# Variants of a nanobody against a DUF1311 domain-containing protein

The target was a DUF1311 domain-containing protein from Gammaproteobacteria: MKKLLGLATLLLSFASHAAFVHPLDFDGSEAQKTEVIDYIKDRVYQDYCDSGLDMCQPTTLRMMEKQNLSAFKALTTAKNRAVLDNVIATYCDSALDMCTYANLDMMYRQNVKASNETLSW

The starting nanobody, numbered sequentially along its chain, was: ELQLVESGGGLVQAGGSLTVSCAASGRTLSEFWVGWSRQAPGKERELVAVIELEVSITYADTVKGRFTISRDNAKNTLYLQMNSLKPEDTAMYYCAARDLYNRYFKYWGQGTQVTVSG

Predicted starting complex, target first:
């Protein structure tokens, strides 16, 4: 009885958080749309409610959720996968804990811009 | 370091308009996520409007259509134009900025009080 409950608890732990969906691997299914939305809501709640920021107002949560969804949609059209993968690896490493679509979109756009610049005199 | 100073707050009647300003010094606002937040007495701060990078602008639903955020890079100044003001808009308004290396808004001004009567 207790051993079966322990195993079930471990399985539920794997399903307790929405998974990150790579924007360029997004298939457009309702299942992935739900996972993207749940991931965004979890991250926004963590950033504004479960942090020292203390800005846990519904108006702020809805505002930042919309910003993150807009960022996700923009990233689904990214043309430089190598830059995006490097940004994801950098910001979604557990040590940084900055894995939000808004942060990833911002960093992707900055790095693409930099990759097109040439030093001149 | 980036310093932010708000101004332009005051008393205004419901239905009126007011513009608050945020003068930045020490660094250039164009390199930051910048925005306005507000705090009513006894409440937590809430975001009102944010400019991401150059053009991406997001508003809280409670102010959309009434408030306009803008940035003048030549003057290194952020603005919030507030129209059709309501008593619920009464709050201390704070300018805020966040760079690429911070998870949260790091730089805050002292705030400017906006009071909407009637």
């Amino acid at each position: 009885m207790k051993k079966l409950l322990g195993l079930a608890t471990l399985l539920l732990s794997f399903a307790s958080h929405a998974a990150f969906v790579h924007p360029l691997d997004f298939d457009g299914s309702e299942a992935q749309k739900t996972e993207v939305i749940d991931y965004i809501k979890d991250r926004v709640y963590q950033d504004y409610c479960d942090s020292g920021l203390d800005m846990c107002q519904p108006t702020t949560l809805r505002m930042m959720e919309k910003q993150n969804l807009s960022a996700f949609k923009a990233l689904t059209t990214a043309k430089n996968r190598a830059v995006l993968d490097n940004v994801i690896a950098t910001y979604c490493d557990s040590a940084l804990d900055m894995c939000t679509y808004a942060n990833l979109d911002m960093m992707y756009r900055q790095n693409v811009k930099a990759s097109n610049e040439t030093l001149s005199w | 370091e980036l310093q932010l100073v708000e101004s332009g707050g005051g008393l205004v009647q419901a239905g009126g308009s007011l513009t608050v300003s945020c003068a930045a010094s020490g660094r250039t606002l164009s390199e930051f996520w910048v925005g306005w937040s507000r705090q009513a007495p006894g409440k937590e701060r809430e975001l009102v409007a944010v400019i991401e990078l150059e053009v991406s602008i997001t508003y809280a639903d409670t102010v959309k259509g009434r408030f306009t955020i803008s940035r003048d890079n030549a003057k290194n100044t952020l603005y919030l134009q507030m129209n059709s003001l309501k008593p619920e808009d009464t709050a201390m308004y704070y300018c805020a900025a966040r760079d690429l290396y911070n998870r949260y808004f790091k730089y805050w001004g002292q705030g400017t009080q906006v009071t909407v009567s009637g």

All structures and outcomes here came from computation, and none was measured in an experiment.

1. We began with L100Y, in the binder's CDR3 loop, where Leu100 rested against the target's Met106 and Met107. Taken on its own, L100Y appeared to disfavor predicted binding, so the starting design remained the running best. The tyrosine kept Met107 but lost Met106, and the binder's Trp33 lost contact with target Gln67. The ring was probably a poorer fit against these helical methionines.

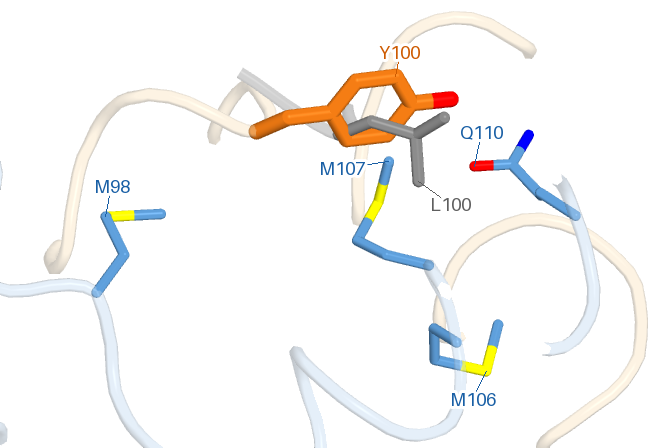
L100Y is shown with the old side chain in gray, the new one in orange, and target Met98, Met106, Met107 and Gln110 in blue. In every panel, a dashed line is a polar contact in that particular model; the text follows the consensus of the predictions, so the two can differ.

2. L100F replaced the same leucine, beside the same methionines, with phenylalanine. Scoring L100F suggested poorer predicted binding, and it was set aside. The ring touched target Tyr91, Met98, Asn103 and Met107, but not Met106, and the binder's Arg98 lost its hydrogen bond to Asn103. Phenylalanine has no hydroxyl, so the difficulty probably lay in the ring itself.

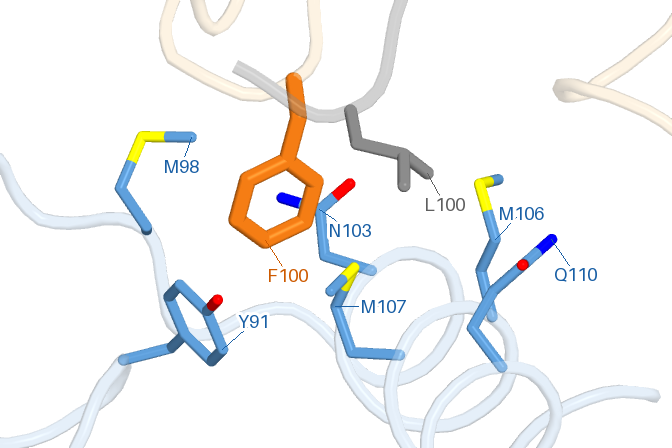
L100F is shown with target Tyr91, Met98, Asn103, Met106 and Met107.

3. T58V took us to CDR2, where the binder's Thr58 lay against target Met63. Following T58V, the binder was expected to bind about as tightly as the running best, which stayed unchanged. Valine touched target Met63 and Gln67, while the binder's Glu52 gained a hydrogen bond to Gln67 and its Val55 reached target Arg109. Valine has nearly the shape of threonine, which may explain the even exchange.

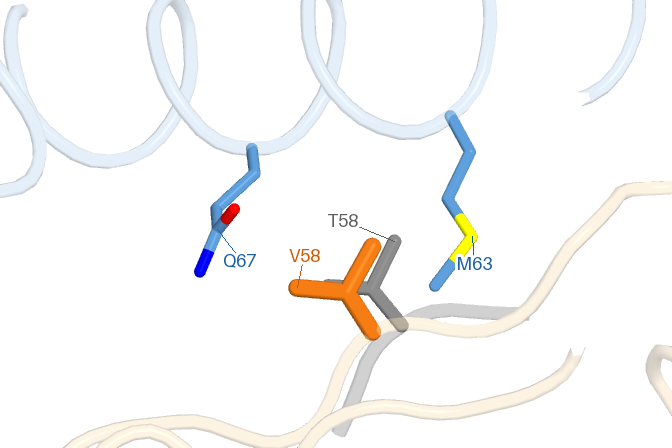
T58V is shown with target Met63 and Gln67.

4. T58K put a lysine in place of that threonine next to target Met63. In the modelled complex, the T58K variant bound far less favorably than the running best, and it was dropped. The binder could not be placed reliably, so there were no new contacts to read. Possibly a long, charged side chain could not be accommodated beside the methionine.

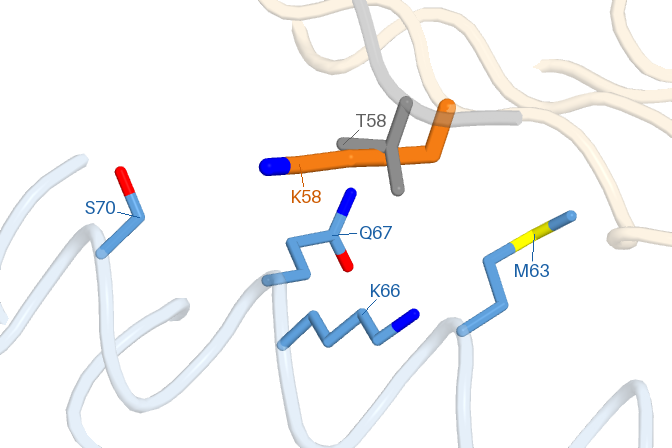
T58K is shown with target Met63, Lys66, Gln67 and Ser70.

5. T58R tried arginine at the same contact with target Met63. Given T58R, the model predicted greatly diminished binding, and threonine stayed. Again no trustworthy arrangement of the complex emerged. Lysine and arginine share length and positive charge, so crowding or repulsion from the target's nearby Lys66 could have been responsible.

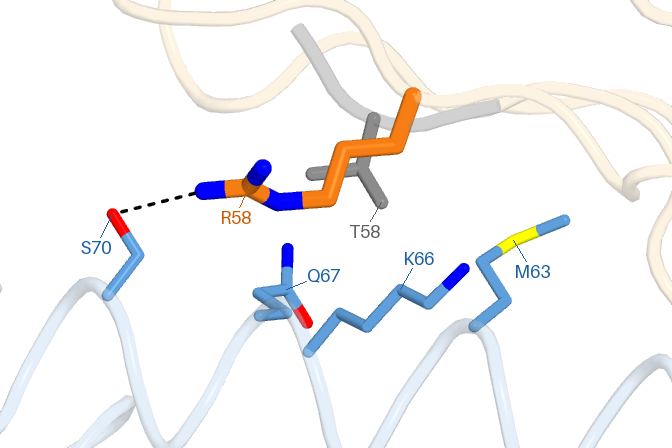
T58R is shown with target Met63, Lys66, Gln67 and Ser70.

6. E52D shortened the binder's Glu52, a CDR2 residue that sat close to another negative charge, target Asp105. It seemed that E52D, when placed in the running best, was highly favorable to predicted binding, and it was carried forward. Aspartate formed a salt bridge with target Arg109 and settled against Met106, and the close approach to Asp105 disappeared. Removing one methylene probably turned a repulsion into an attraction without changing the charge.

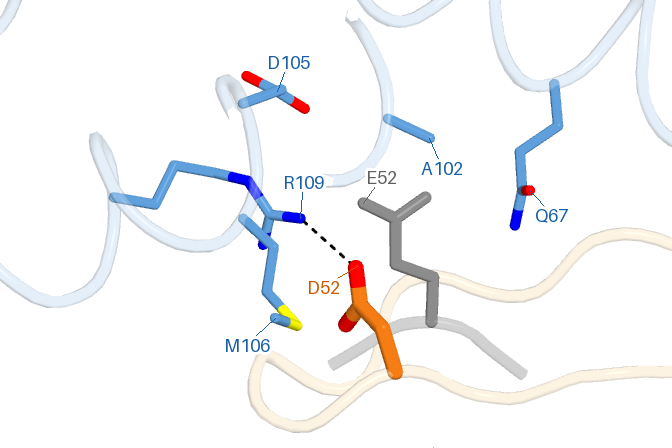
E52D is shown with target Asp105, Met106 and Arg109.

7. E54L+Y101F changed two loops at once. In the running best, Glu54 of CDR2 touched target Arg109, hydrogen-bonded to Gln110 and formed a salt bridge with Lys113, while Tyr101 of CDR3 only grazed target Met98. Taken together, the replacements appeared to disfavor predicted binding, and neither was kept. Leucine retained only the Arg109 contact, and phenylalanine still grazed Met98. Losing the glutamate's polar bonds was the likeliest cause, although neither replacement was tested alone.

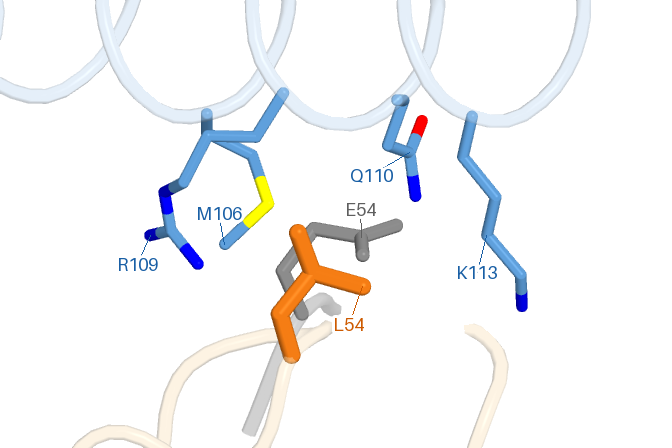
E54L is shown with target Met106, Arg109, Gln110 and Lys113.

8. L53P replaced the binder's Leu53, in CDR2, which leaned on target Met106 and Gln110. Scoring L53P suggested better predicted binding, and it joined E52D in the running best. Proline kept Met106 and gave up Gln110. The binder's Glu54 now reached Met106 too, while its Arg45 left target Met55. Proline restricts the backbone, so it may have held the loop in a shape that suited the acidic residues on either side.

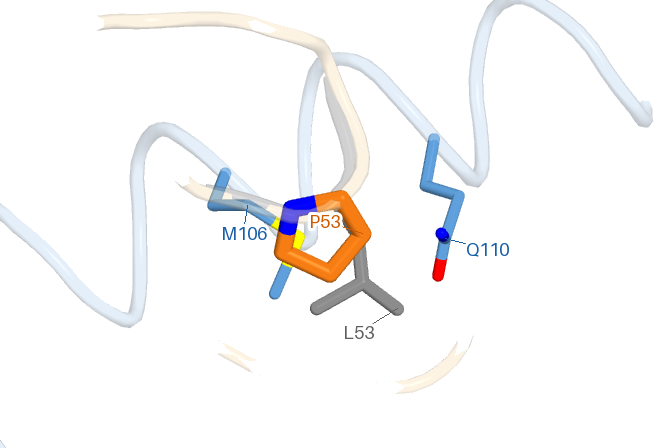
L53P is shown with target Met106 and Gln110.

9. N102F+F105G altered two CDR3 residues with only marginal contacts, Asn102 with target Met98 and Phe105 with target Tyr48 and Leu53. Following N102F+F105G, the binder was expected to bind far less tightly, and the pair was discarded. The new residues also made only glancing contacts. However, the binder's Tyr104 came away from target Ser51 and Leu53, and its Arg45 lost a hydrogen bond to that leucine's backbone. Either replacement, or both, may have disturbed the shape of the loop.

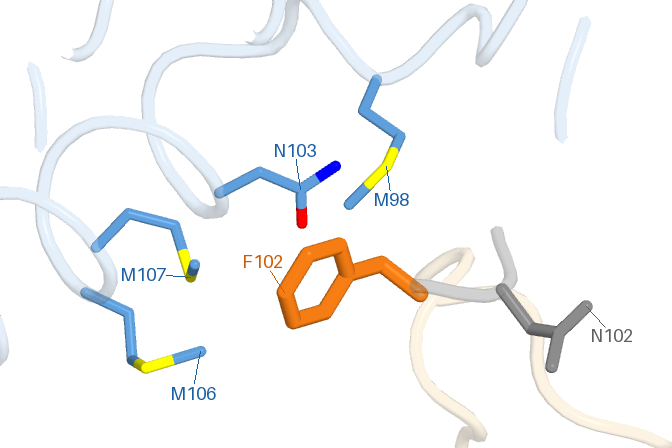
N102F is shown with the old binder superimposed on the new pose, alongside target Met98, Asn103, Met106 and Met107.

10. L100Y returned, now alongside E52D+L53P. Here the binder's Leu100 touched target Met106 and Met107, and its backbone hydrogen-bonded to target Tyr91. In the modelled complex, the L100Y variant bound less favorably than the running best, so leucine stayed. Tyrosine lay against Tyr91 and Met107 but lost both the hydrogen bond and Met106. As before, the ring seemed unable to sit where leucine sat.

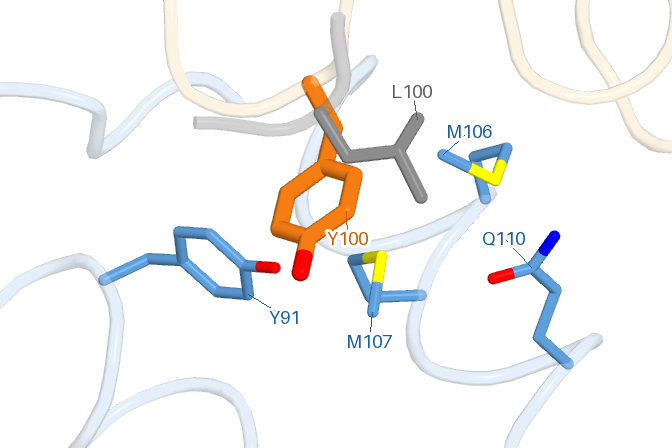
L100Y is shown with target Tyr91, Met106, Met107 and Gln110.

11. R103G removed the side chain of Arg103 in CDR3, which formed salt bridges with target Asp47 and Asp97 while lying near the like charge of target Arg43. Given R103G, the model predicted diminished binding, and arginine was retained. Glycine scarcely reached Asp47. The binder's Phe105 gained contacts with target Tyr48 and Met55, but these apparently could not make up for the lost salt bridges and a hydrogen bond lost by the binder's Arg45.

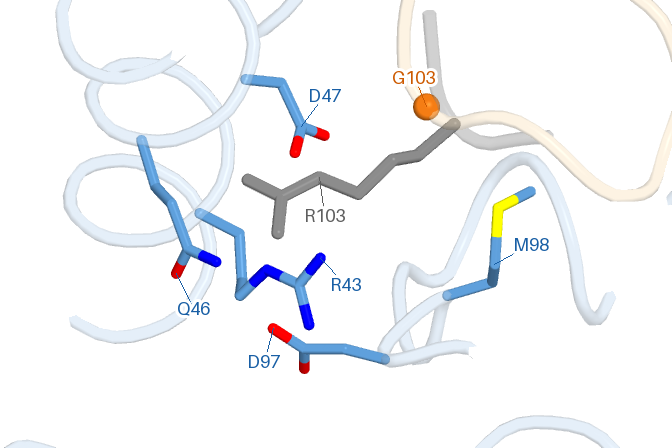
R103G is shown with target Arg43, Gln46, Asp47, Asp97 and Met98.

12. V55D+N102D introduced two aspartates. Val55 in CDR2 had no consistent partner on the target, and Asn102 in CDR3 only brushed target Met98. It seemed that the pair, when placed in the running best, was favorable to predicted binding, and both were carried forward. Neither aspartate gained a contact, though the binder's Tyr101 reached target Leu96 and its Glu54 left target Met106. The contacts did not explain the gain, and neither replacement could be credited separately.

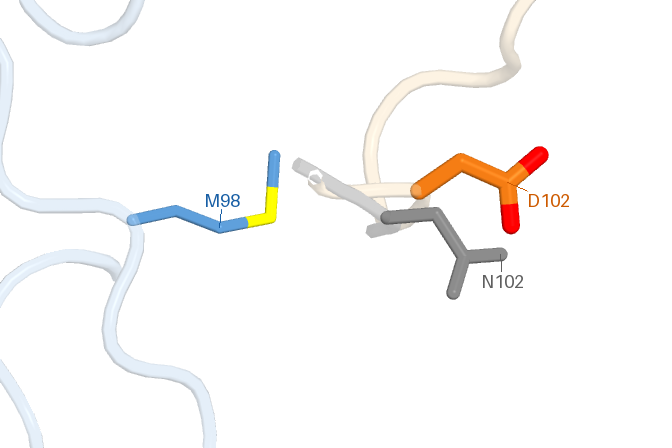
N102D is shown with target Met98.

13. V50S+Y59F changed two CDR2 residues near target Met63, with Val50 resting against it and Tyr59 just skimming it. Taken as a pair, the replacements appeared to disfavor predicted binding, and they were left behind. Serine traded Met63 for a hydrogen bond to target Gln67, while phenylalanine skimmed Met63 as before. Contacts also shifted in CDR3, where Leu100 lost its hydrogen bond to target Tyr91 and Tyr101 gained one. The lost nonpolar contact at position 50 was a plausible cause, but it was not isolated.

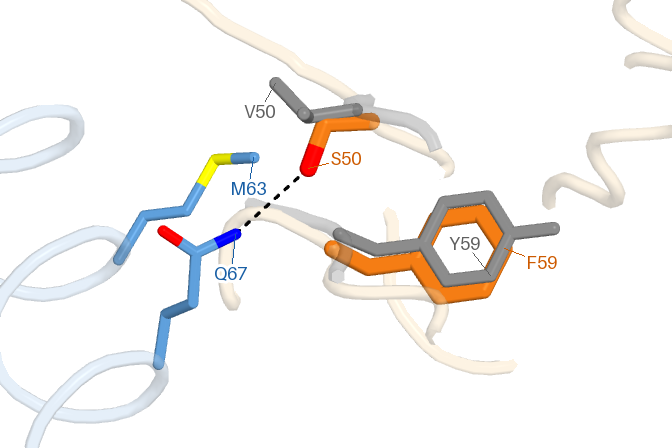
V50S+Y59F is shown with target Met63 and Gln67.

14. L100F was tried in the updated running best, where Leu100 still held target Met106 and Met107 and made its backbone hydrogen bond to Tyr91. Scoring L100F suggested much poorer predicted binding, and it was not adopted. Phenylalanine lost those interactions and made only faint contact with target Tyr91 and Met98. The binder's Tyr101 and Arg103 also stopped pressing against those two residues, respectively, suggesting that the ring displaced part of the loop.

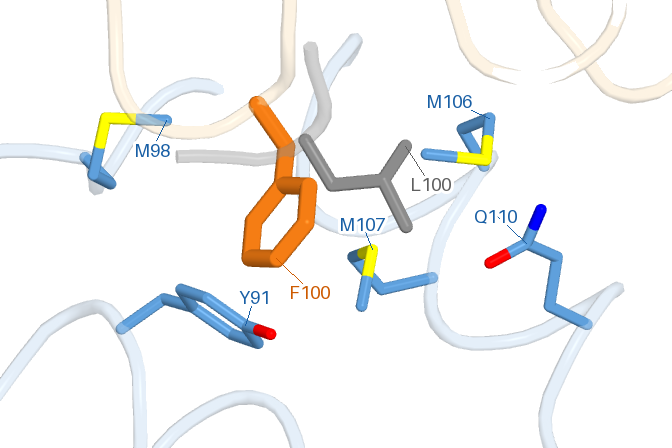
L100F is shown with target Tyr91, Met98, Met106 and Met107.

15. R103K exchanged one positive side chain for another. The binder's Arg103, still near target Arg43, now touched target Met98 and hydrogen-bonded to Gln46 as well as bridging Asp47 and Asp97. Following R103K, the binder was expected to bind about as tightly as the running best, which kept its arginine. Lysine retained Met98 and the Asp97 salt bridge, lost Gln46 and Asp47, and avoided Arg43. Set beside the glycine variant, this suggested that a positive charge reaching Asp97 could be enough.

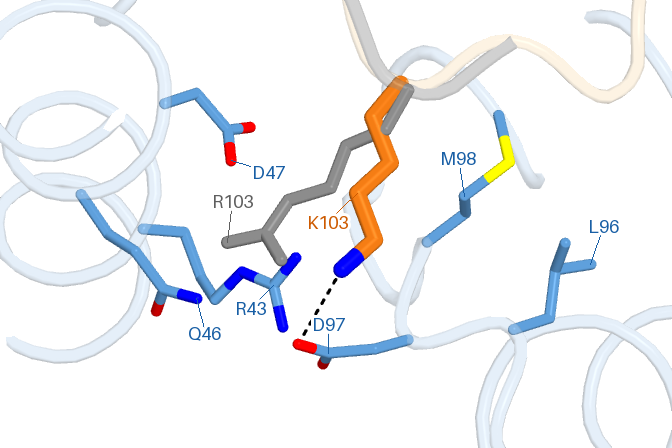
R103K is shown with target Arg43, Gln46, Asp47, Asp97 and Met98.

16. L100T put a smaller, more polar residue where the binder's leucine met target Tyr91, Met106 and Met107. In the modelled complex, the L100T variant bound about as favorably as the running best and did not displace it. Threonine lost Met107 but kept Met106 and the backbone hydrogen bond to Tyr91. Every aromatic variant here had lost Met106, so a compact fit against that methionine probably mattered more than reaching Met107.

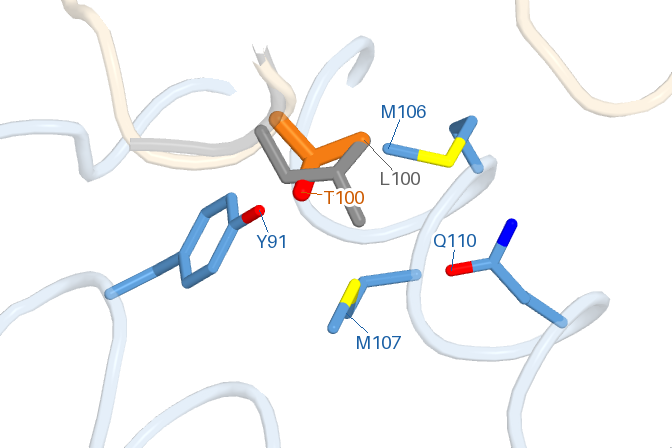
L100T is shown with target Tyr91, Met106, Met107 and Gln110.

17. W33E moved us to CDR1, where Trp33 covered target Ala102 and Met106. Given W33E, the model predicted diminished binding, and tryptophan stayed. Glutamate left both residues and hydrogen-bonded to target Gln67, while the binder's Thr58 lost its own bond to Gln67 and its Leu100 lost the bond to target Tyr91. A charged side chain was probably a poor substitute for a broad ring on this nonpolar patch.

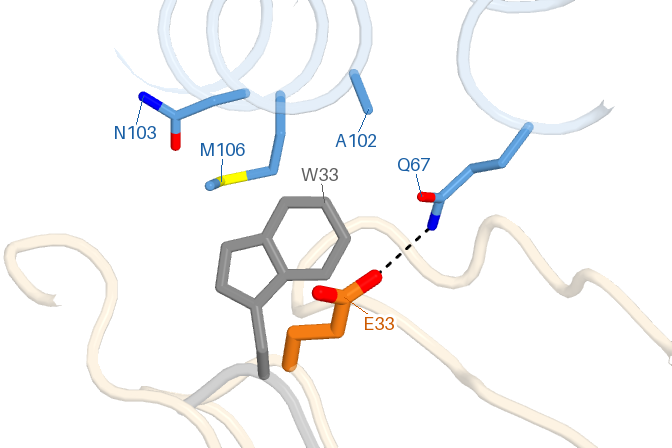
W33E is shown with target Gln67, Ala102, Asn103 and Met106.

18. T58V was revisited, with the binder's Thr58 now touching target Met63 and Gln67 and hydrogen-bonding to the latter. It seemed that T58V, when placed in the running best, was largely inconsequential for predicted binding, and it was not taken up. Valine touched both residues without the hydrogen bond. Size and shape apparently counted for more here than the hydroxyl.

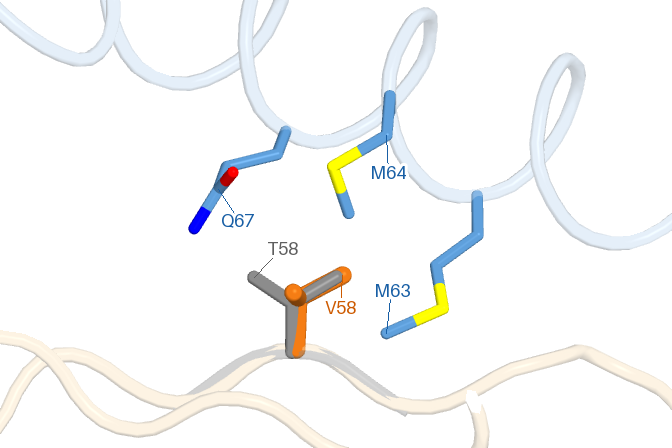
T58V is shown with target Met63, Met64 and Gln67.

The best design overall carried E52D+L53P+V55D+N102D. It was predicted to bind far better than the start, and its interface was modelled with confidence. Its sequence was: ELQLVESGGGLVQAGGSLTVSCAASGRTLSEFWVGWSRQAPGKERELVAVIDPEDSITYADTVKGRFTISRDNAKNTLYLQMNSLKPEDTAMYYCAARDLYDRYFKYWGQGTQVTVSG

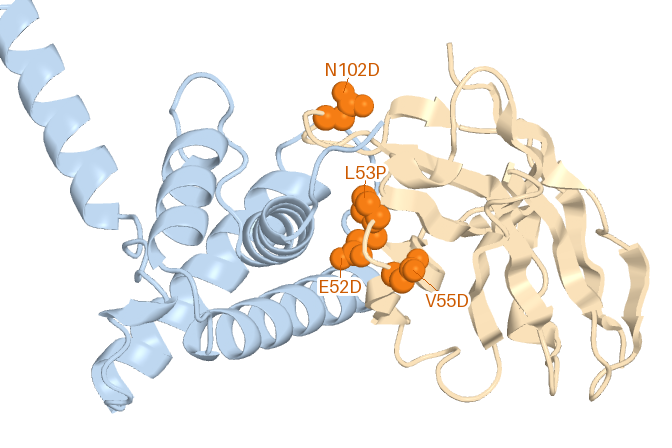
The whole final complex is shown with the target in pale blue, the binder in pale orange, and the side chains changed by E52D+L53P+V55D+N102D as orange spheres.

So what did this target want from a binder? Around its Met106, the predictions favored a close-fitting group of binder residues: a broad ring at Trp33, a short acid at Asp52 that also reached target Arg109, proline at 53, and leucine or threonine at 100. They favored matched charges too, with arginine or lysine at binder position 103 facing target Asp97 and, probably, the binder's Glu54 facing target Lys113. Against target Met63 they favored a small branched residue at binder position 58 and, less certainly, a nonpolar one at 50. Aspartates at 55 and 102 were favored as a pair, for reasons that remained unclear. The binder's framework also carried part of the interface, notably through Glu46, Leu47, Asp61 and Trp108, but it was never varied.

On the binder, the predictions argued against aromatic rings at 100, long positive side chains at 58, glutamate at 33 or 52, and glycine at 103. They also disfavored E54L+Y101F, V50S+Y59F and especially N102F+F105G, which suggested that even residues with little direct contact could matter by holding a loop in shape.